Side-chain swaps in a nanobody against a nucleotidyl transferase domain protein

The target is a polymerase nucleotidyl transferase domain-containing protein from Spirochaetes bacterium GWF1_51_8.

Target sequence: MDKKTLISLGELKKRYLPEGFSIIGVFGSFARGQETEKSDIDILYEVDEKFLNKYTGLDAYVRLDKIRLEIRRSIHRNIDLVNKNSLRKSGKKNILSETVYVE

Starting nanobody, numbered sequentially rather than by an antibody scheme: QVQLVESGGGLVQAGGSLRLSCAASGFTSNNYYVAWYRQAPGKEREWVAAIYIGSGSTKYADSVKGRFTISRDNAKNTVYLQMNSLKPEDTAVYYCYVMDSRNYWGQGTQVTVSA

Structure prediction before any mutation:
Amino acid sequence: MDKKTLISLGELKKRYLPEGFSIIGVFGSFARGQETEKSDIDILYEVDEKFLNKYTGLDAYVRLDKIRLEIRRSIHRNIDLVNKNSLRKSGKKNILSETVYVE
Amino acid sequence: QVQLVESGGGLVQAGGSLRLSCAASGFTSNNYYVAWYRQAPGKEREWVAAIYIGSGSTKYADSVKGRFTISRDNAKNTVYLQMNSLKPEDTAVYYCYVMDSRNYWGQGTQVTVSA
Repeated sequence: MDKKTLISLGELKKRYLPEGFSIIGVFGSFARGQETEKSDIDILYEVDEKFLNKYTGLDAYVRLDKIRLEIRRSIHRNIDLVNKNSLRKSGKKNILSETVYVE
Repeated sequence: QVQLVESGGGLVQAGGSLRLSCAASGFTSNNYYVAWYRQAPGKEREWVAAIYIGSGSTKYADSVKGRFTISRDNAKNTVYLQMNSLKPEDTAVYYCYVMDSRNYWGQGTQVTVSA
């Protein structure tokens, strides 16, 4: 996985953490080193009570979508934002086992 | 397996109307976010309008407020974008985007507004 991308994600993590959005890590083809030039980056995230108190219903999704666009613009690749707390049990184990964590 | 199919694009004269459809399949709940994006040649994709399927709440970009209406038909798992008073600057490929636990894009449908 590209070192520059990991550094950029670390900077973005710090940017969003105060509003309760946490980038956990990267999984999928990027984490396995199997990405192509057209591959999306699969980003695992979670939100906390600070985020959920500020953004409810549609507003939460609108903010998440805006965050996706900001990350996409910063790293110059399409991304897939995946909520850790929405993962199914069997898929969750596989995703967590391959996740490259962002500090 | 989630699939999104857009339709309803075409060529229309300025001042005219079109209705876009986004048919979604493979979802197991009514708790997801649908947005329409558009992309004109040489420009970034632009957020246009969104609806939360659970509540029916809607939100619009300032550039389309009063002209475009997003709505849903939950029985058909379809979201619509009614576009009225179309202008040449509305010319773009329109994409359906869905967010639930993951993110999904449709293939896009072309809208061309002639002067």

Binding was never measured; every structure and outcome here is a computed prediction.

We first assess Ser57Phe/Ser101Tyr, and the binder is predicted to fall far short of the incumbent, the best design so far. In the starting nanobody, Ser57 of CDR2 rests against the target's Leu58, while Ser101 of CDR3 grazes target residues Leu81, Val82, Asn83 and Ser86. The variant has no reliable binding pose. Two small side chains become aromatic rings, so crowding is plausible, but we cannot tell at which site.

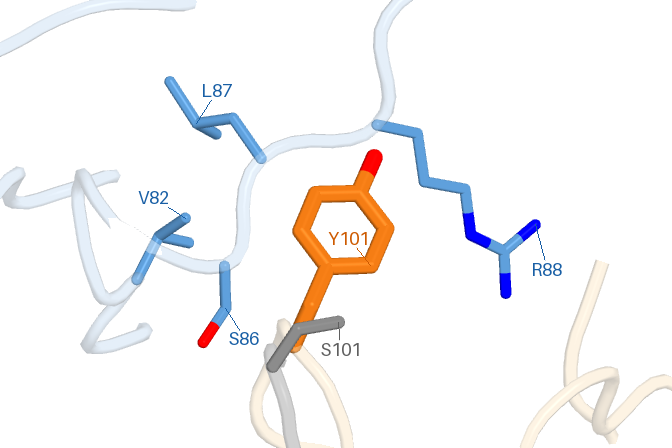
Ser101Tyr beside the target's Val82, Ser86, Leu87 and Arg88, with the old side chain gray, the new one orange and the target's residues blue. Each close-up shows one of several predicted models, with close polar atoms joined by dashes; only those that persist from model to model count as bonds in the text.

Against the target, Tyr33Asp/Tyr52Leu makes for a far worse binder in the prediction. Tyr33 of CDR1 lies across the target's helical Leu58, Tyr61, Val62 and Asp65, and hydrogen-bonds to that aspartate. Tyr52 of CDR2 also covers Leu58 and Tyr61. With both rings gone, the model cannot place the binder with confidence. Lost packing and a new negative charge near Asp65 could each contribute.

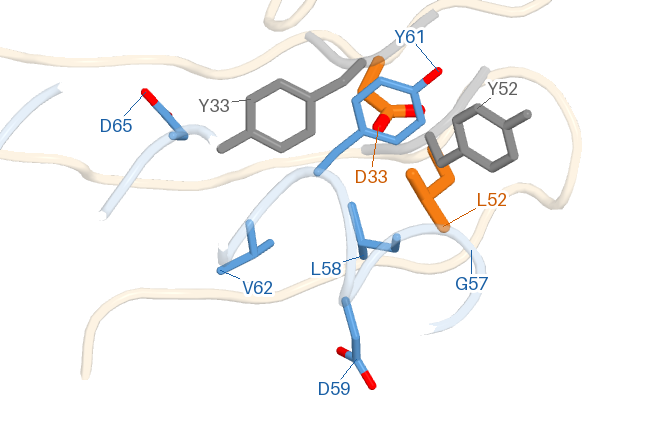
Tyr33Asp/Tyr52Leu laid onto the earlier design's pose, with target residues Gly57, Leu58, Asp59, Tyr61, Val62 and Asp65.

The binder with Ala50Asn/Ile51Lys is expected to underperform the incumbent badly. Both original CDR2 residues only brush the target's Leu58, yet no dependable pose survives their replacement. Polar and charged groups may suit this nonpolar neighborhood poorly, or may disturb the nanobody's own packing.

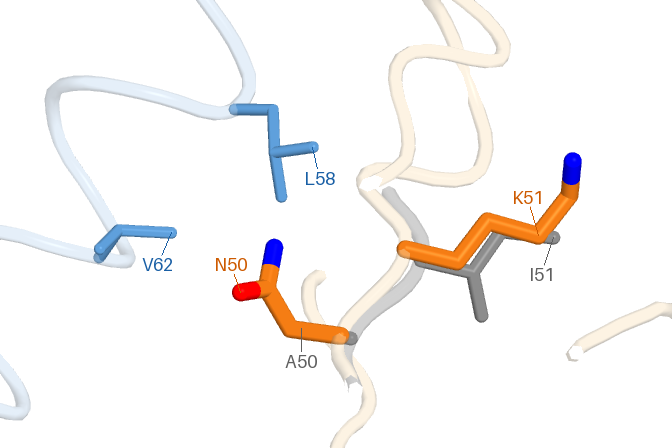
Ala50Asn/Ile51Lys laid onto the earlier design's pose, near the target's Leu58 and Val62.

Judged against the incumbent, the Thr58Ile/Asn103Val variant's predicted hold on the target is far looser. The binder's Thr58, in CDR2, hardly meets the target's Leu58. Asn103 in CDR3 does more: it packs against the target's strand at Asp80 and Leu81, hydrogen-bonding to Asp80 through a backbone interaction and to the main chain of Leu81. The variant's placement is uncertain. Branched, nonpolar valine may fit this polar site badly, though its effect cannot be separated from the isoleucine's.

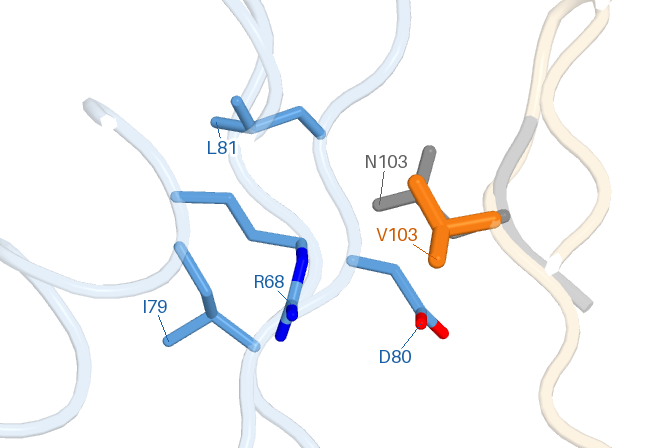
Asn103Val with the target's Arg68, Ile79, Asp80 and Leu81.

Tested alone, Ala35His leaves the binder far behind the incumbent in the model. Ala35, at the end of CDR1, has only marginal contact with the target's Asp65, and the histidine version yields no trustworthy pose. We can infer that there may be little room here for a ring: a residue that contributes little contact can still matter by being small.

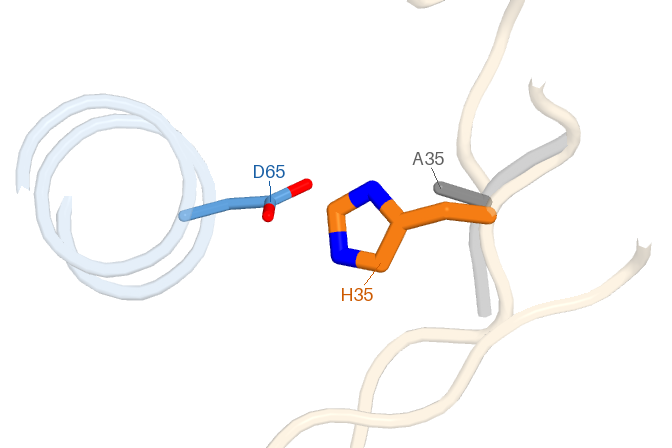
Ala35His laid onto the earlier design's pose, beside the target's Asp65.

Lys59Glu makes for a much worse predicted binder. The nanobody's Lys59, in CDR2, forms a salt bridge with the target's Asp59, and reversing its charge leaves no convincing pose. The likely cause is that one carboxylate would now face another, turning attraction into repulsion.

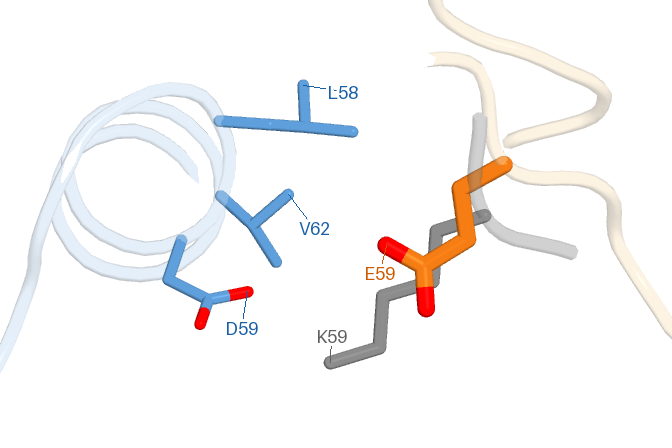
Lys59Glu with the target's Leu58, Asp59 and Val62.

The binder with Ala50Ile is predicted to trail the incumbent by a wide margin. The alanine's light touch on the target's Leu58 gives way to a complex the model cannot settle. Isoleucine is nonpolar, so polarity cannot be the objection this time. Both it and the earlier asparagine are larger than alanine, which suggests that space limits position 50.

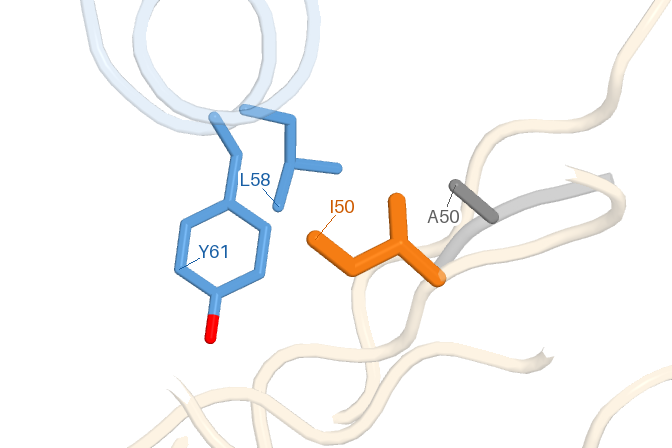
Ala50Ile next to the target's Leu58 and Tyr61.

Compared with the incumbent, the Ile51Leu variant has a looser modelled hold. Either side chain just skims the target's Leu58, but elsewhere the binder's Tyr97 stops packing against the target's Asp65. The local contacts do not explain the decline. Isoleucine's shape may help support CDR2, which would also fit the earlier result with lysine here.

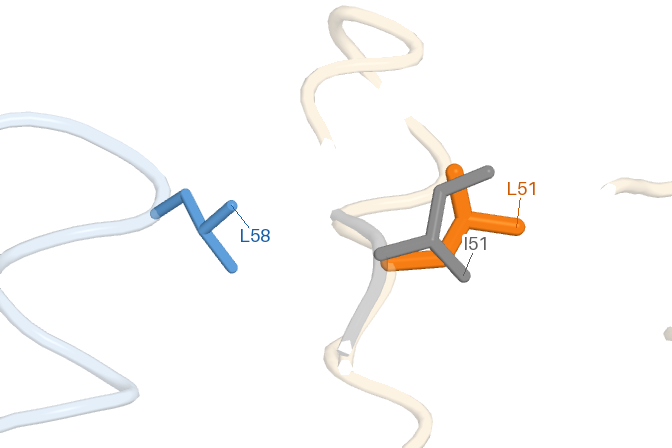
Ile51Leu and the target's Leu58.

When we assess Tyr32Arg, the binder is predicted to outperform the incumbent. Neither side chain at this CDR1 position keeps steady contact with the target. Instead, the neighboring Asn31 begins to pack against and hydrogen-bond to the target's Tyr61, and the binder's Ser101 gains a main-chain hydrogen bond with the backbone of the target's Asn83. The benefit seems indirect, perhaps a change in how the loops sit. This variant becomes the incumbent.

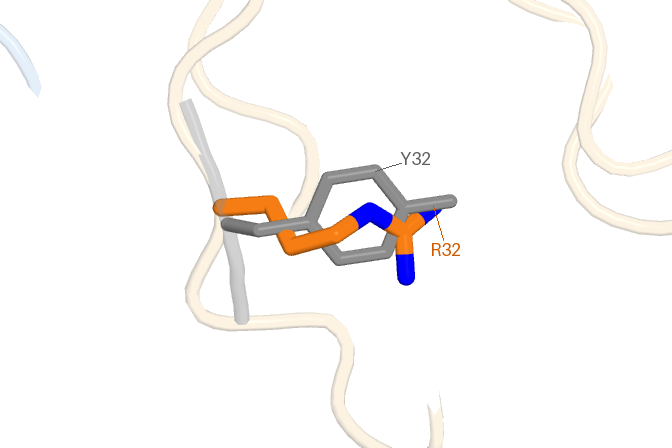
Tyr32Arg, with no target residue close enough to be drawn.

Against the target, Tyr52Ile/Arg102Lys is computed to make a far poorer binder. In the incumbent, Tyr52 covers the target's Gly57, Leu58 and Tyr61, while Arg102 of CDR3 forms salt bridges with the target's Asp42 and Asp80 and leans on Val82. No credible pose remains. Isoleucine lacks the ring's broad face, and lysine keeps the charge but lacks the wide guanidinium group suited to spanning two carboxylates. Either loss could be responsible.

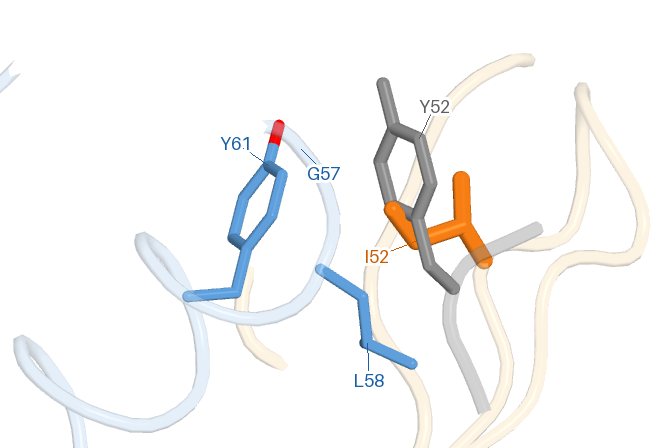
Tyr52Ile with the target's Gly57, Leu58 and Tyr61.

The binder with Asp100Gln/Asn103Ser is predicted to outbind the incumbent. Position 100, in CDR3, only grazes the target's Tyr61 before and after. Ser103 retains the backbone hydrogen bond to the target's Asp80 but gives up asparagine's packing and its bond to Leu81, so the contacts do not account for the gain. Removing a negative charge near an aspartate-bearing surface might help, but neither swap is tested alone. Both are carried forward.

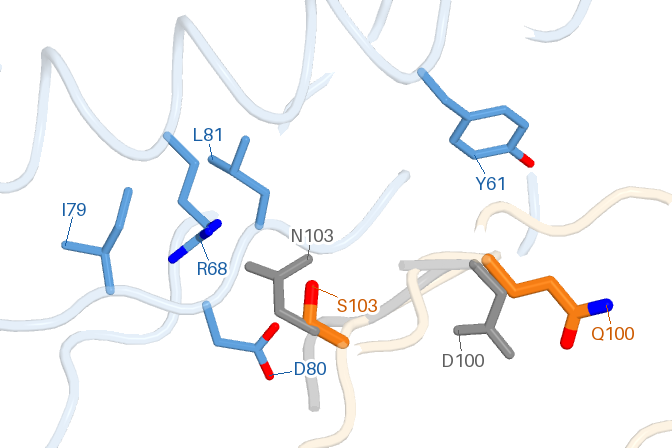
Asp100Gln/Asn103Ser with the target's Tyr61, Arg68, Ile79, Asp80 and Leu81.

Set against the new incumbent, the Tyr33Pro/Ser57Asn variant's expected grip is far weaker. The swaps remove Tyr33's broad contact with the target helix and its hydrogen bond to Asp65, and enlarge the serine resting on the target's Leu58. The model finds no secure pose. Proline can replace neither the ring nor the hydroxyl, and it constrains the backbone, although the asparagine may share the blame.

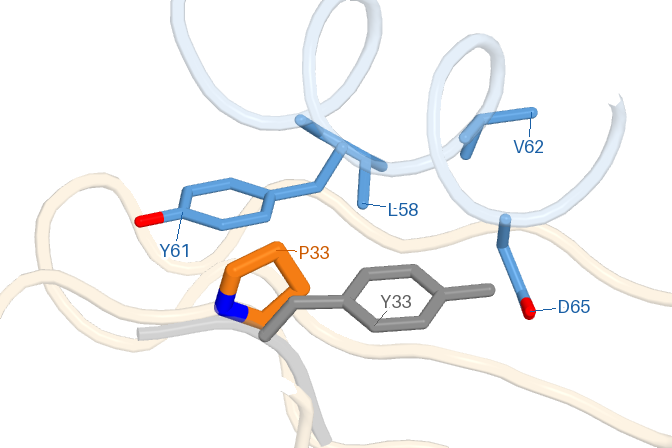
Tyr33Pro laid onto the earlier design's pose, with the target's Leu58, Tyr61, Val62 and Asp65.

With Ser101Val, the binder is predicted to perform about like the incumbent. Valine keeps serine's backbone bond with the target's Asn83 and its packing on Ser86, and the framework's Tyr37 picks up packing on the target's Asp65. A bond between main chains needs no side-chain hydroxyl, which probably explains why a compact replacement is tolerated. The incumbent keeps Ser101.

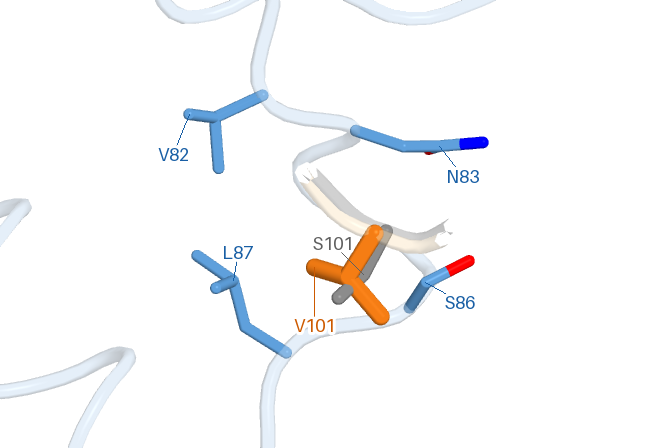
Ser101Val beside the target's Val82, Asn83, Ser86 and Leu87.

Arg32Phe/Tyr97Lys makes for a far worse binder in the model. Tyr97 of CDR3 packs against and hydrogen-bonds to the target's Arg68. Lysine instead forms a salt bridge with the target's Asp65, but brings its positive charge close to Arg68. Arg32 by now grazes the target's Tyr61, whereas phenylalanine has no steady contact, and the binder's Asn31 loses its hold on Tyr61. New contacts from Tyr33 to the target's Gly57 and from Ala35 to Tyr61 do not compensate. Repulsion and a shifted CDR1 are both plausible causes, and a new salt bridge is evidently no guarantee of improvement.

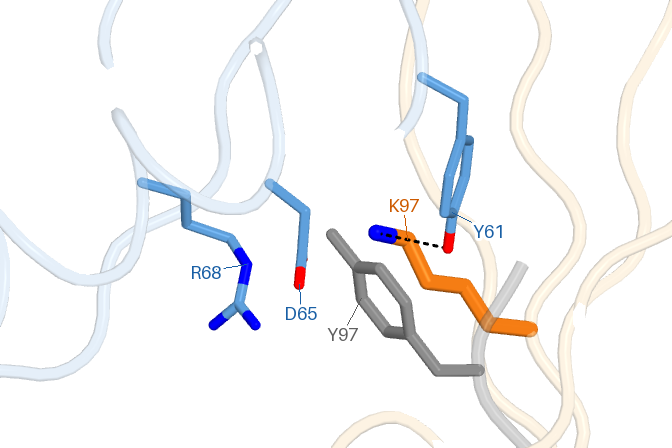
Tyr97Lys with the target's Tyr61, Asp65 and Arg68.

The binder with Tyr97Trp/Ser103Lys is expected to fall well below the incumbent, by a large margin. Tyr97 had engaged the target's Arg68 and Ser103 its Asp80, but the variant cannot be positioned reliably. Tryptophan may be too bulky, or the long, charged lysine may fit poorly where small polar residues have served.

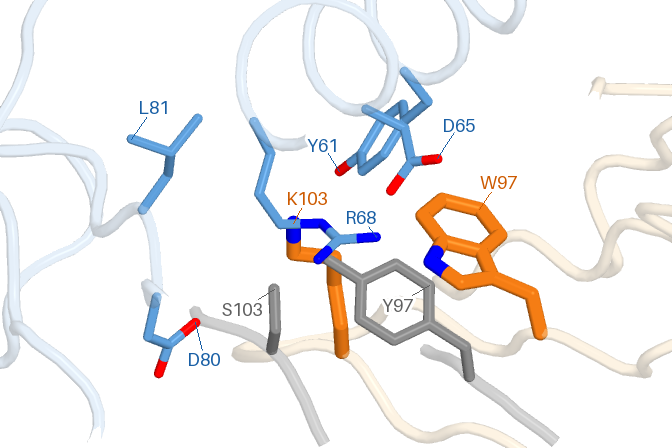
Tyr97Trp/Ser103Lys with the target's Tyr61, Asp65, Arg68, Asp80 and Leu81.

Judged against the incumbent, the Ser55Asp/Tyr97Phe variant's predicted hold is firmer. Position 55, in CDR2, has no lasting target contact with either side chain. Phe97 gives up the hydrogen bond to the target's Arg68 but packs against both Arg68 and Asp65. This suggests that a six-membered ring suits the site and that the hydroxyl is dispensable, though the gain cannot be assigned to one swap. Both are kept.

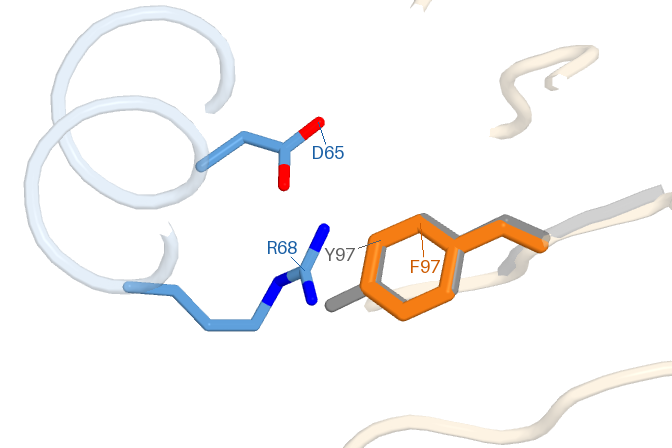
Tyr97Phe with the target's Asp65 and Arg68.

The best design overall carries Tyr32Arg/Ser55Asp/Tyr97Phe/Asp100Gln/Asn103Ser. It is predicted to bind far better than the starting nanobody, and its interface is modelled with confidence.

Final sequence: QVQLVESGGGLVQAGGSLRLSCAASGFTSNNRYVAWYRQAPGKEREWVAAIYIGDGSTKYADSVKGRFTISRDNAKNTVYLQMNSLKPEDTAVYYCFVMQSRSYWGQGTQVTVSA

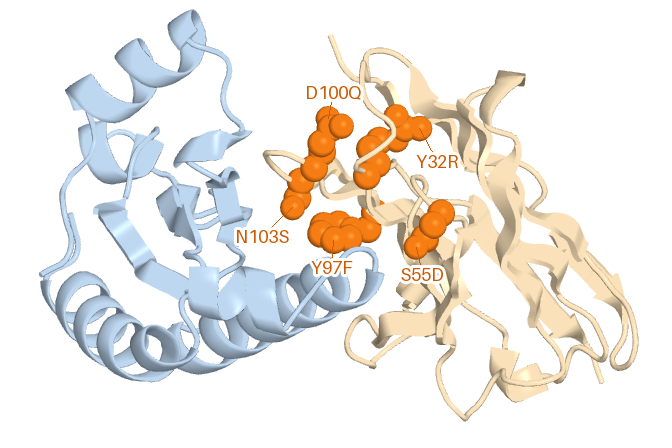
The whole final complex, with the target pale blue, the binder pale orange and the side chains that differ from the start as orange spheres.

The predictions favor a binder that covers the target's helical face from Leu58 to Leu69 with aromatic and nonpolar side chains. Tyr33 and Tyr52 lie over the target's Leu58 and Tyr61, Met99 packs on Tyr61, Leu64 and Asp65, and Phe97 meets Asp65 and Arg68. Polar groups complete this patch: Tyr33 hydrogen-bonds to Asp65, Tyr37 to Asp65 and Arg68, and Asn31 to Tyr61, a contact that arrives with Arg32. The binder's Met99, Tyr37 and Asn31 are never swapped, so their importance is inferred from contacts alone.

Along the target's strands, the predictions favor arginine at binder position 102 to pair with Asp42 and Asp80, a compact residue at 101 whose backbone can bond to Asn83, and a small polar residue at 103 beside Asp80.

They argue against enlarging the binder's Ala35 or Ala50, replacing Ile51, or putting glutamate at 59, although in the final design Lys59 packs on the target's Val62, near the like-charged Lys66, rather than pairing with Asp59. On the weaker evidence of paired swaps, they also disfavor losing the rings at 33 and 52, enlarging Ser57, and placing tyrosine at 101, lysine at 102, valine or lysine at 103, or lysine or tryptophan at 97.